# Sequential edits to a nanobody against a ribosomal subunit interface protein

The target was a ribosomal subunit interface protein from the Bacteroidota/Chlorobiota group.

Target sequence: MTTEVTFRHFDAKKHPTLHDMALESADKFTQYHSTILSTHVEFTNEPEEKVVEFRVNANGKVVVASDNTDDFKKSLAGAEDKMIRQLKKLKTKTNNHDHERFAPETDKPEF

Starting nanobody, numbered sequentially rather than by an antibody scheme: QVQLVESGGGSVQAGGSLRLSCAASGSSFIILYMGWYRQAPGKQRELVAAIYGDGSIKYADFVKGRFTISRDNAKNTVYLQMNSLKPEDTAVYYCKARVVLLLPGGGNEPYWGQGTQVTVSS

Predicted complex (target, then binder):
């Protein structure tokens, strides 16, 4: 299991706790899925908002979630909650085939 | 790449309604979120509403229940129903999508529409 943390458009040294917080979030995902192969966390600073994205390889399925607020710590917490929610849905997908999410069921994949 | 097509802007009297649409098109992407931002003259562009891949929704505080964001997953389209419009809602409204490109080397990137003018007269 590997976790990679990336920072875009800002100086990561000005936010020294974000890297460790991201690792903490990634560790939590293992509680919601038995096979997490990798996690990538990306922090992006934009004029309108601070964005956090999680990209998780759960046993060959790539799951993505993000949040965007005025503060990276809030965005990280929001994205974490969304990722956990999606990981939980992987189990219920076998019982209900209706995909109501924005992202299409074009699970191609992972590339 | 991804293209965003907005429609539905225009002029309306205070208290009126407008419905904005934005369709995302292109190939080999997953939408992380789509939403609406607005920019009035001399102001910074600000979030109005966003909807995420998991179906969750966020509204800016100034919306106060007057606007509703919704989506059609089959068409990769979002809508903003704007009710009880006020003159201070006058702005250019931009659709934004943040997507993950499924091509090699692809990352998450923001895409913006060209903007549609909303004008609310007293």
């Amino acid at each position: 299991m590997t976790t990679e943390v990336t920072f875009r458009h800002f100086d990561a040294k000005k936010h020294p706790t974000l890297h460790d917080m991201a690792l903490e979030s990634a560790d939590k995902f293992t509680q919601y899925h038995s096979t997490i192969l990798s996690t990538h966390v990306e922090f992006t600073n934009e004029p309108e908002e601070k964005v956090v994205e999680f990209r998780v390889n759960a046993n060959g399925k790539v799951v993505v979630a993000s949040d965007n607020t005025d503060d990276f710590k809030k965005s990280l917490a929001g994205a974490e909650d969304k990722m956990i929610r999606q990981l939980k849905k992987l189990k219920t997908k076998t019982n209900n085939h209706d995909h109501e999410r924005f992202a299409p069921e074009t699970d191609k994949p992972e590339f | 790449q991804v293209q965003l097509v907005e429609s539905g802007g225009g002029s309306v009297q205070a208290g009126g309604s407008l419905r904005l649409s934005c369709a995302a098109s292109g190939s080999s992407f997953i939408i992380l979120y789509m939403g609406w931002y607005r920019q009035a003259p001399g102001k910074q562009r600000e979030l109005v509403a966003a909807i995420y891949g998991d179906g969750s929704i966020k509204y800016a505080d100034f919306v106060k229940g007057r606007f509703t964001i919704s989506r059609d997953n089959a068409k990769n389209t979002v809508y903003l129903q704007m009710n009880s419009l006020k003159p201070e809602d006058t702005a250019v409204y931009y659709c934004k999508a943040r997507v993950v490109l499924l091509l090699p080397g692809g990352g998450n990137e923001p895409y913006w529409g060209q903007g549609t003018q909303v004008t609310v007269s007293s």

All structures and effects below were computed by a predictive model, and none was confirmed by experiment.

## 1. Positions 32 and 56

The starting nanobody, the first parent, was changed from L to F at position 32 in CDR1 and from S to D at position 56 in CDR2. L32 had rested against target strand residues E53, V64 and S66, while S56 had grazed K82 and R85 on a target helix. The variant was far inferior by the score. It could not be placed reliably, and the two effects could not be separated.

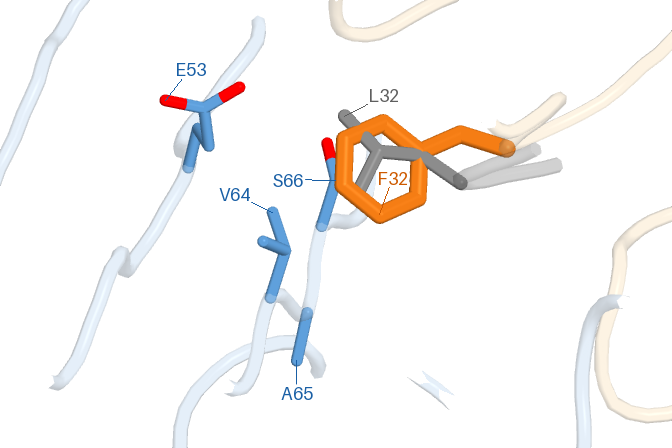
L to F at position 32, with the old side chain gray, the new one orange and target E53, V64, A65 and S66 blue. Here and below, any dashes link polar atoms that lie close in one sampled model; the text follows the consensus of the predictions, so the two can differ.

## 2. Positions 29 and 58

This variant combined F to L at position 29 with K to Y at position 58. F29 had no stable partner, whereas K58 formed a salt bridge with target D67 and a hydrogen bond to the backbone of target N68. Predicted affinity decreased sharply, and no dependable complex emerged. Losing the lysine's charge is a plausible cause, although that edit was not isolated.

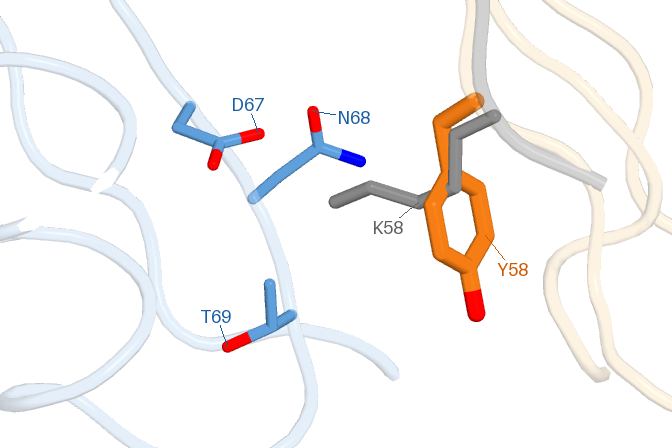
K to Y at position 58, beside target D67, N68 and T69.

## 3. Position 56

S to D at position 56 was made alone, replacing the serine that skimmed target K82 and R85. The edit was predicted to be harmful. Yet D56 formed salt bridges with both residues, binder D54 gained one with K82, and binder N73 met target F102. These contacts did not explain the decline.

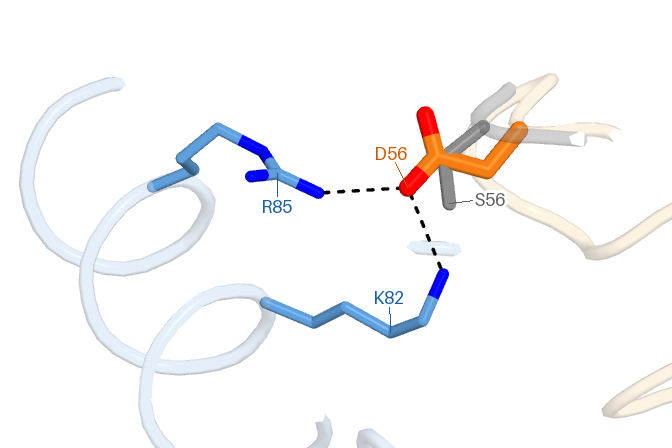
S to D at position 56, with target K82 and R85.

## 4. Position 110

In CDR3, P to F at position 110 replaced a residue in marginal contact with target E46. By the model, the variant was much less likely to bind, and its placement was uncertain. Proline restricts the backbone and may have held the loop in shape, or phenylalanine may have been too bulky.

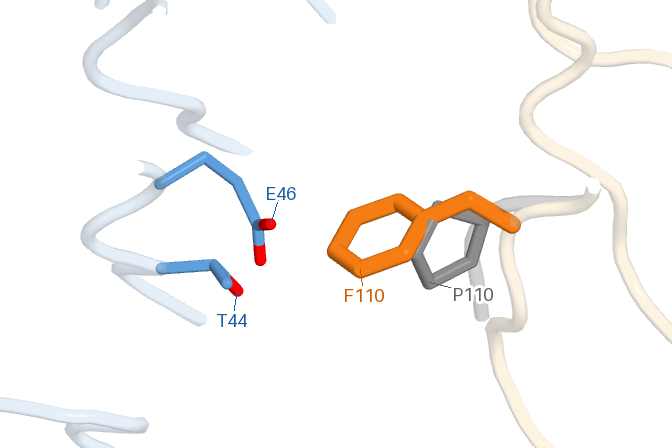
P to F at position 110, near target T44 and E46.

## 5. Position 108

The edit was N to E at position 108 in CDR3. N108 had hydrogen-bonded to target E42 and E53 and, through its backbone, to target R8. A large decrease in predicted affinity followed, with no reliable binding geometry. Glutamate probably suffered from carrying a negative charge toward two acidic residues while offering them no hydrogen-bond donor.

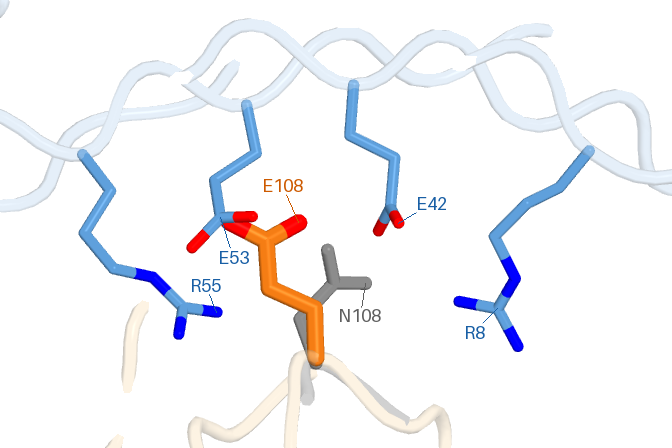
N to E at position 108, overlaid on the parent's pose, with target R8, E42, E53 and R55.

## 6. Positions 32 and 96

L to G at position 32 was paired with K to L at position 96. L32 had lain against target E53, V64 and S66, and K96 in CDR3 had formed salt bridges with target E46 and E49. The pair was predicted to be very harmful. The nanobody bound differently in the model, with G32 lacking a steady partner and L96 only brushing target D27. Lost packing, lost charge pairing or both may have dislodged it.

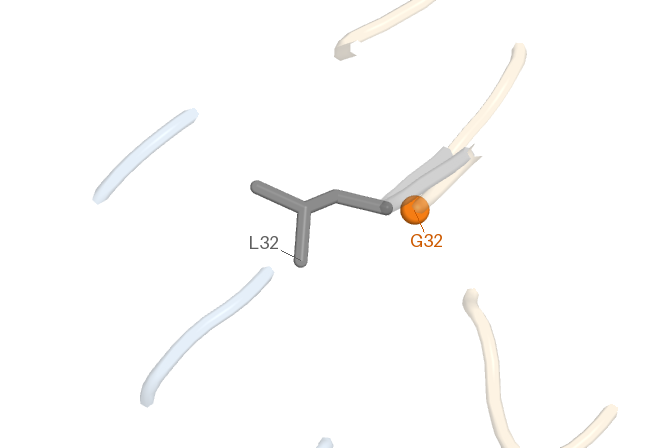
L to G at position 32, with the parent overlaid on the variant's pose and no target residue near enough to draw.

## 7. Position 53

G to A at position 53 altered a CDR2 residue with no persistent target contact. Predicted affinity increased, and this variant became the parent. A53 lightly touched target V64, F102 and A103, while binder D54 gained contact with target Q86 and binder V100 with target R55. The methyl group may have filled a small gap or steadied the loop.

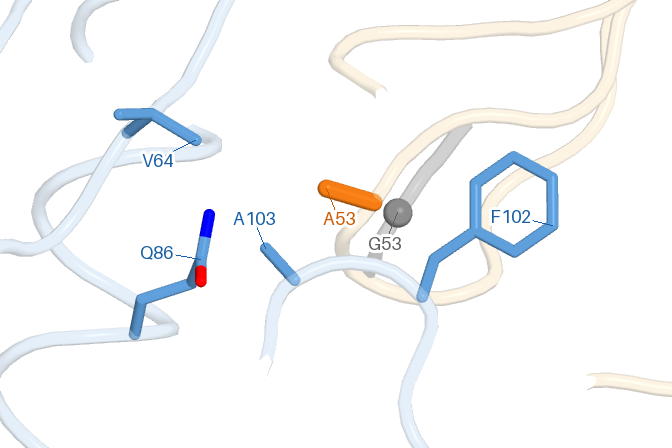
G to A at position 53, with target V64, Q86, F102 and A103.

## 8. Positions 32 and 96

The new parent received L to I at position 32 and K to Q at position 96. L32 had contacted target E53, V64 and S66, and K96 had paired with target E46 and E49. The result was far inferior by the score and had no trustworthy placement. As in variant 6, a positive charge facing two glutamates was removed, a likely cost, although isoleucine's different branching may also have mattered.

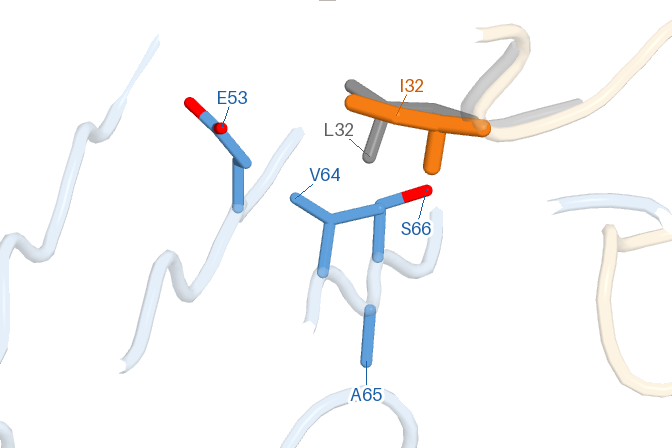
L to I at position 32, overlaid on the parent's pose, with target E53, V64, A65 and S66.

## 9. Positions 29 and 54

F to H at position 29 accompanied D to I at position 54. F29 had grazed target P109, while D54 had leaned on target K82 and Q86 and formed a salt bridge with R85. The model rated this variant less likely to bind. H29 had no steady partner, and I54 touched R85 and Q86 without charge pairing. The nanobody shifted, losing contacts that included the salt bridge from its R45 to target E48. Aspartate may have helped anchor it, but neither edit was tested alone.

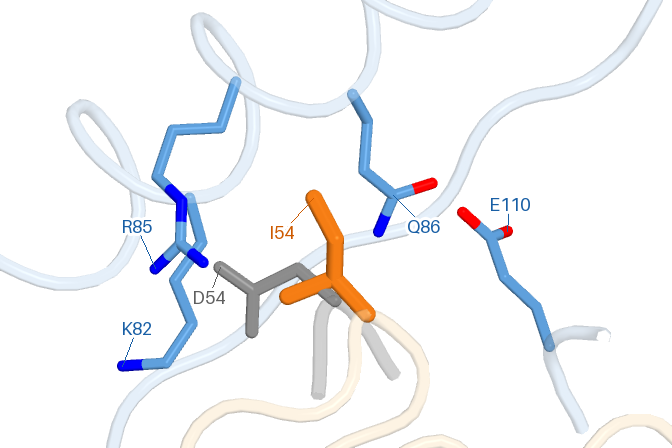
D to I at position 54, with target K82, R85, Q86 and E110.

## 10. Position 56

S to D at position 56 was made on the parent carrying A53, where the serine only just reached target K82. Predicted affinity decreased steeply. D56 formed a salt bridge with target R85, but binder L32, D54 and V100 lost their contacts with target S66, Q86 and R55, respectively. The new pairing may have come at the expense of the wider fit.

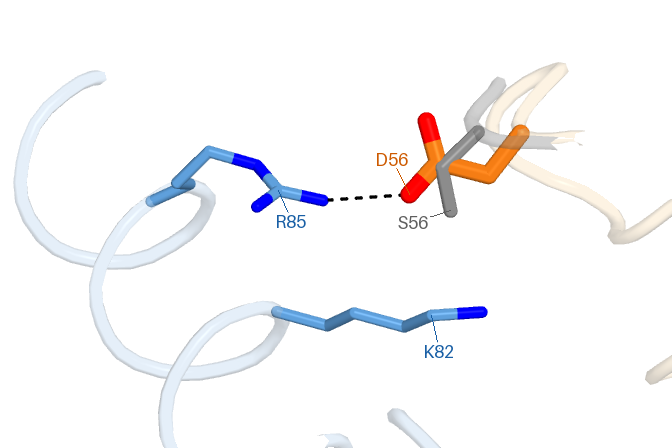
S to D at position 56, beside target K82 and R85.

## 11. Position 108

N to S at position 108 replaced the asparagine that hydrogen-bonded to target R8, E42 and E53 and lay against E53. The variant was superior by the score and was carried forward as the parent. S108 kept those hydrogen bonds without the close packing on E53, and binder L32 lost contact with target S66. A smaller neutral donor may fit more easily beside the two glutamates.

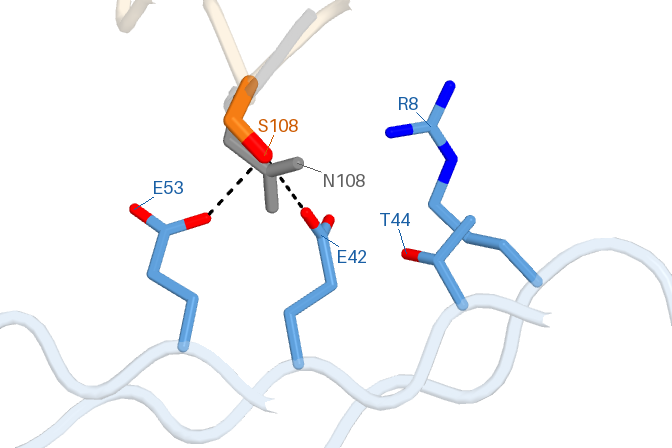
N to S at position 108, with target R8, E42, T44 and E53.

## 12. Positions 32 and 56

L to F at position 32 and S to D at position 56 were applied to this parent. L32 had touched target E53 and V64, and S56 had skimmed target K82 and R85. Together the edits were predicted to be harmful. F32 added contact with target S66, D56 formed salt bridges with K82 and R85, and binder I30 and R98 engaged target V64 and E53, respectively. The contacts offered no explanation, although the decline agreed with earlier D56 variants.

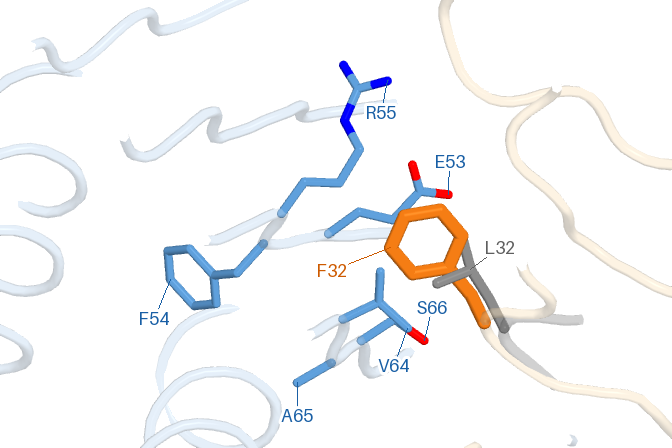
L to F at position 32, with target E53, R55, V64 and S66.

## 13. Position 32

L to K at position 32 replaced the leucine lying against target E53 and V64. Binding became much less likely, by the model, which found no dependable arrangement. Despite the nearby glutamate, this spot appeared to need a hydrophobic side chain, perhaps because burying a charge beside V64 is costly.

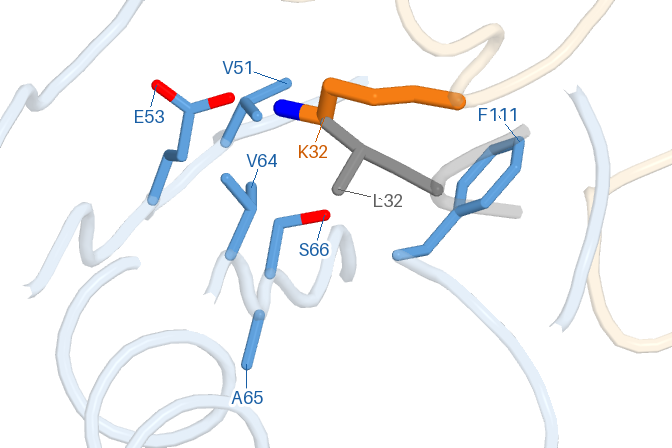
L to K at position 32, with target V51, E53, V64 and S66.

## 14. Position 32

L to F at position 32 was made alone, at the same contact with target E53 and V64. The edit was predicted to be harmless but gave no advantage, so the parent was retained. F32 also reached target R55, A65 and S66, binder I30 met target V62 and V64, and binder R98 paired with E53. Hydrogen bonds from binder Y52 to target D67 and binder S108 to target E42 were lost, possibly offsetting these gains. The comparison implicated D56 in the decline of variant 12.

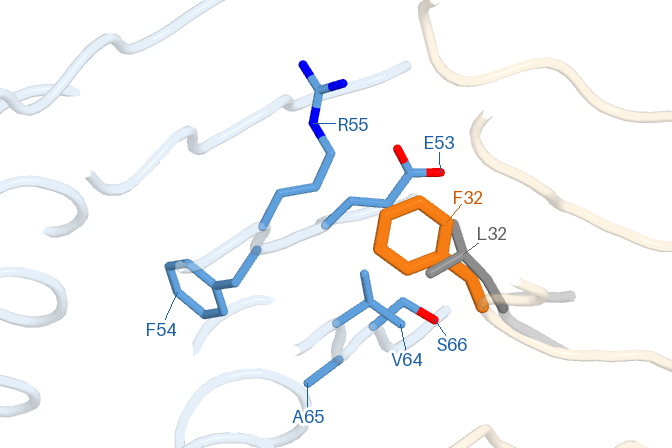
L to F at position 32, among target E53, R55, V64, A65 and S66.

## 15. Position 103

L to S at position 103 changed a CDR3 residue without a consistent target partner. Predicted affinity was essentially unchanged, and the edit was not kept. S103 brushed target R55, binder L32 regained target S66, and the backbone of binder S108 bonded to target E42. The leucine probably contributed little to the interface.

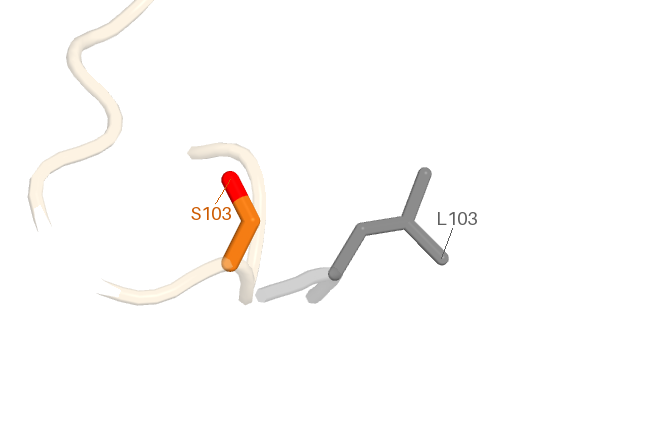
L to S at position 103, with no target residue near enough to draw.

## 16. Position 54

D to E at position 54 lengthened a residue that contacted target K82 and Q86 and held R85 through a salt bridge and a backbone hydrogen bond. By the score, the variant was comparable to the parent, which stayed in place. E54 kept the K82 and Q86 contacts but lost both bonds to R85, while the backbone of binder S108 bonded to target E42. The R85 salt bridge therefore seemed dispensable, at least with an acidic residue still present.

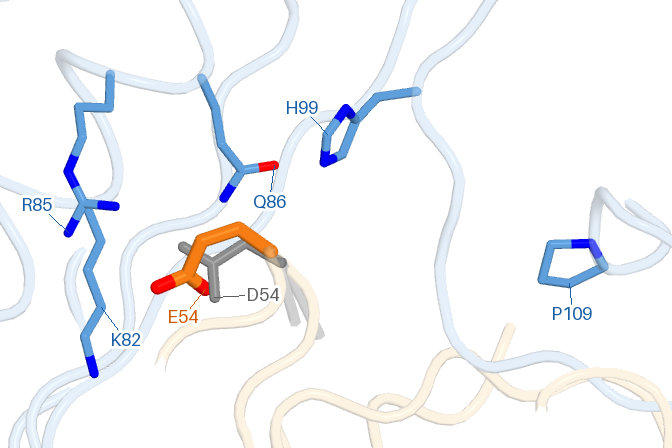
D to E at position 54, with target K82, R85 and Q86.

## 17. Positions 32 and 107

L to F at position 32 was combined with G to D at position 107 in CDR3. L32 had rested on target E53 and V64, and G107 had grazed target R55. The combination was predicted to be helpful and became the parent. F32 extended to target S66, D107 lay against target R8, binder I30 met target V64, and binder R98 hydrogen-bonded to target T44. Because F32 alone had been neutral, the gain appeared to require D107, by itself or with F32. Aspartate may suit the positive R8, although no salt bridge was modelled between them.

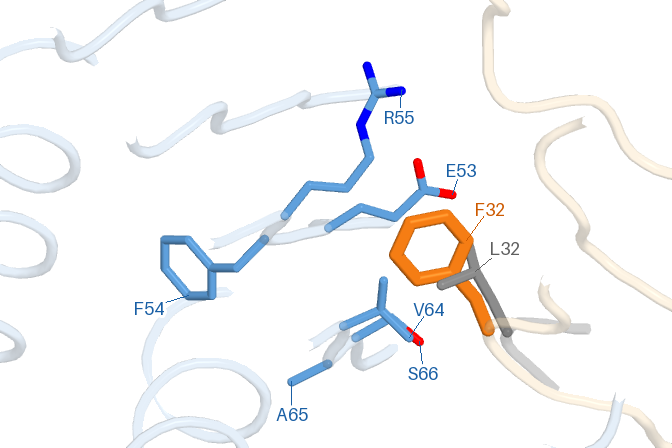
L to F at position 32, near target E53, R55, V64 and S66.

## 18. Positions 54 and 107

The edits were D to G at position 54 and D to G at position 107. D54 had engaged target K82, R85 and Q86, and D107 had touched target R8. Predicted affinity decreased greatly. G54 had no steady contact, and G107 only skimmed target E53 and R55. The nanobody shifted, bringing CDR1 onto target R101 while binder R45 lost its salt bridge to target E48 and binder R98 left target T44. Both lost side-chain contacts and greater loop flexibility may have contributed.

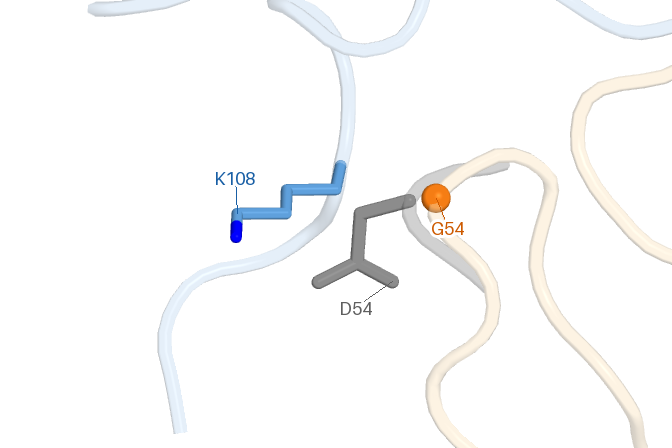
D to G at position 54, with the parent overlaid on the variant's pose and target K108 drawn.

## 19. Positions 56 and 105

S to D at position 56 was joined by G to N at position 105. S56 had lightly touched target K82 and R85, and G105 had no stable partner. The variant was inferior by the score and was not kept. D56 lay against K82 and formed a salt bridge with R85, while N105 remained unengaged. The contacts did not explain the loss, which matched other D56 variants, though N105 could have played a part.

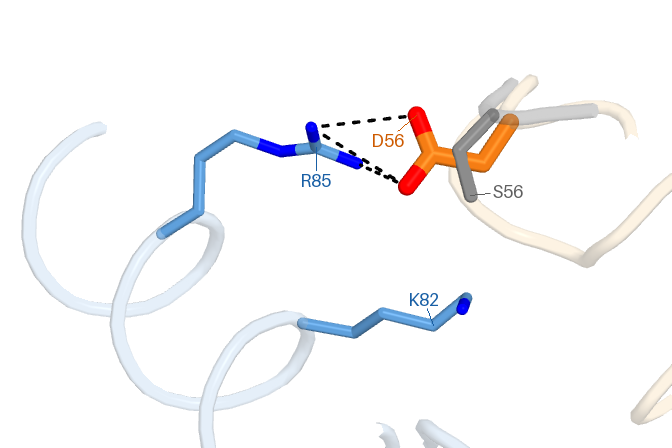
S to D at position 56, next to target K82 and R85.

## Final design and target preferences

Variant 17 was the best design overall and was far superior to the start by the score. It carried L to F at position 32, G to A at position 53, G to D at position 107 and N to S at position 108.

Final sequence: QVQLVESGGGSVQAGGSLRLSCAASGSSFIIFYMGWYRQAPGKQRELVAAIYADGSIKYADFVKGRFTISRDNAKNTVYLQMNSLKPEDTAVYYCKARVVLLLPGGDSEPYWGQGTQVTVSS

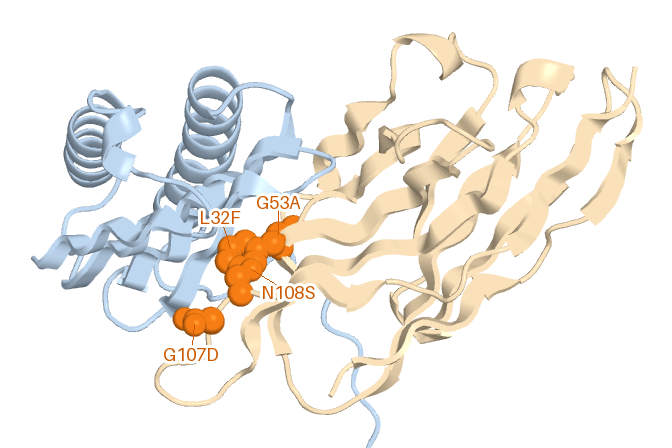
The final complex, with the target pale blue, the binder pale orange and side chains that differ from the start as orange spheres.

The predictions favored a binder that complemented the target's acidic strands and the basic residues beside them. In the confidently modelled final interface, binder K96 paired with target E46 and E49, binder R98 with target E46 and E53, and binder R45 with target E48. Binder Y33 and Y37 hydrogen-bonded to target E49, while binder Y52 and K58 held target D67 and N68. Among the binder's acidic residues, D54 faced the target helix at K82 and R85, and D107 and E109 met target R8. Several of these positions were never edited, so their roles rested on contacts alone.

At the edited binder positions, the model favored leucine or phenylalanine at 32 against target V64, alanine over glycine at 53, an acidic residue at 54, aspartate at 107 alongside F32, and a small neutral hydrogen-bond donor at 108. It disfavored lysine at 32, glutamate at 108 and phenylalanine in place of P110. Variants lacking binder K58 or K96 also fared very poorly, though each carried a second edit. Every variant with aspartate at 56 was inferior by the score, even when new salt bridges formed, so added contacts alone were no sign of higher predicted affinity.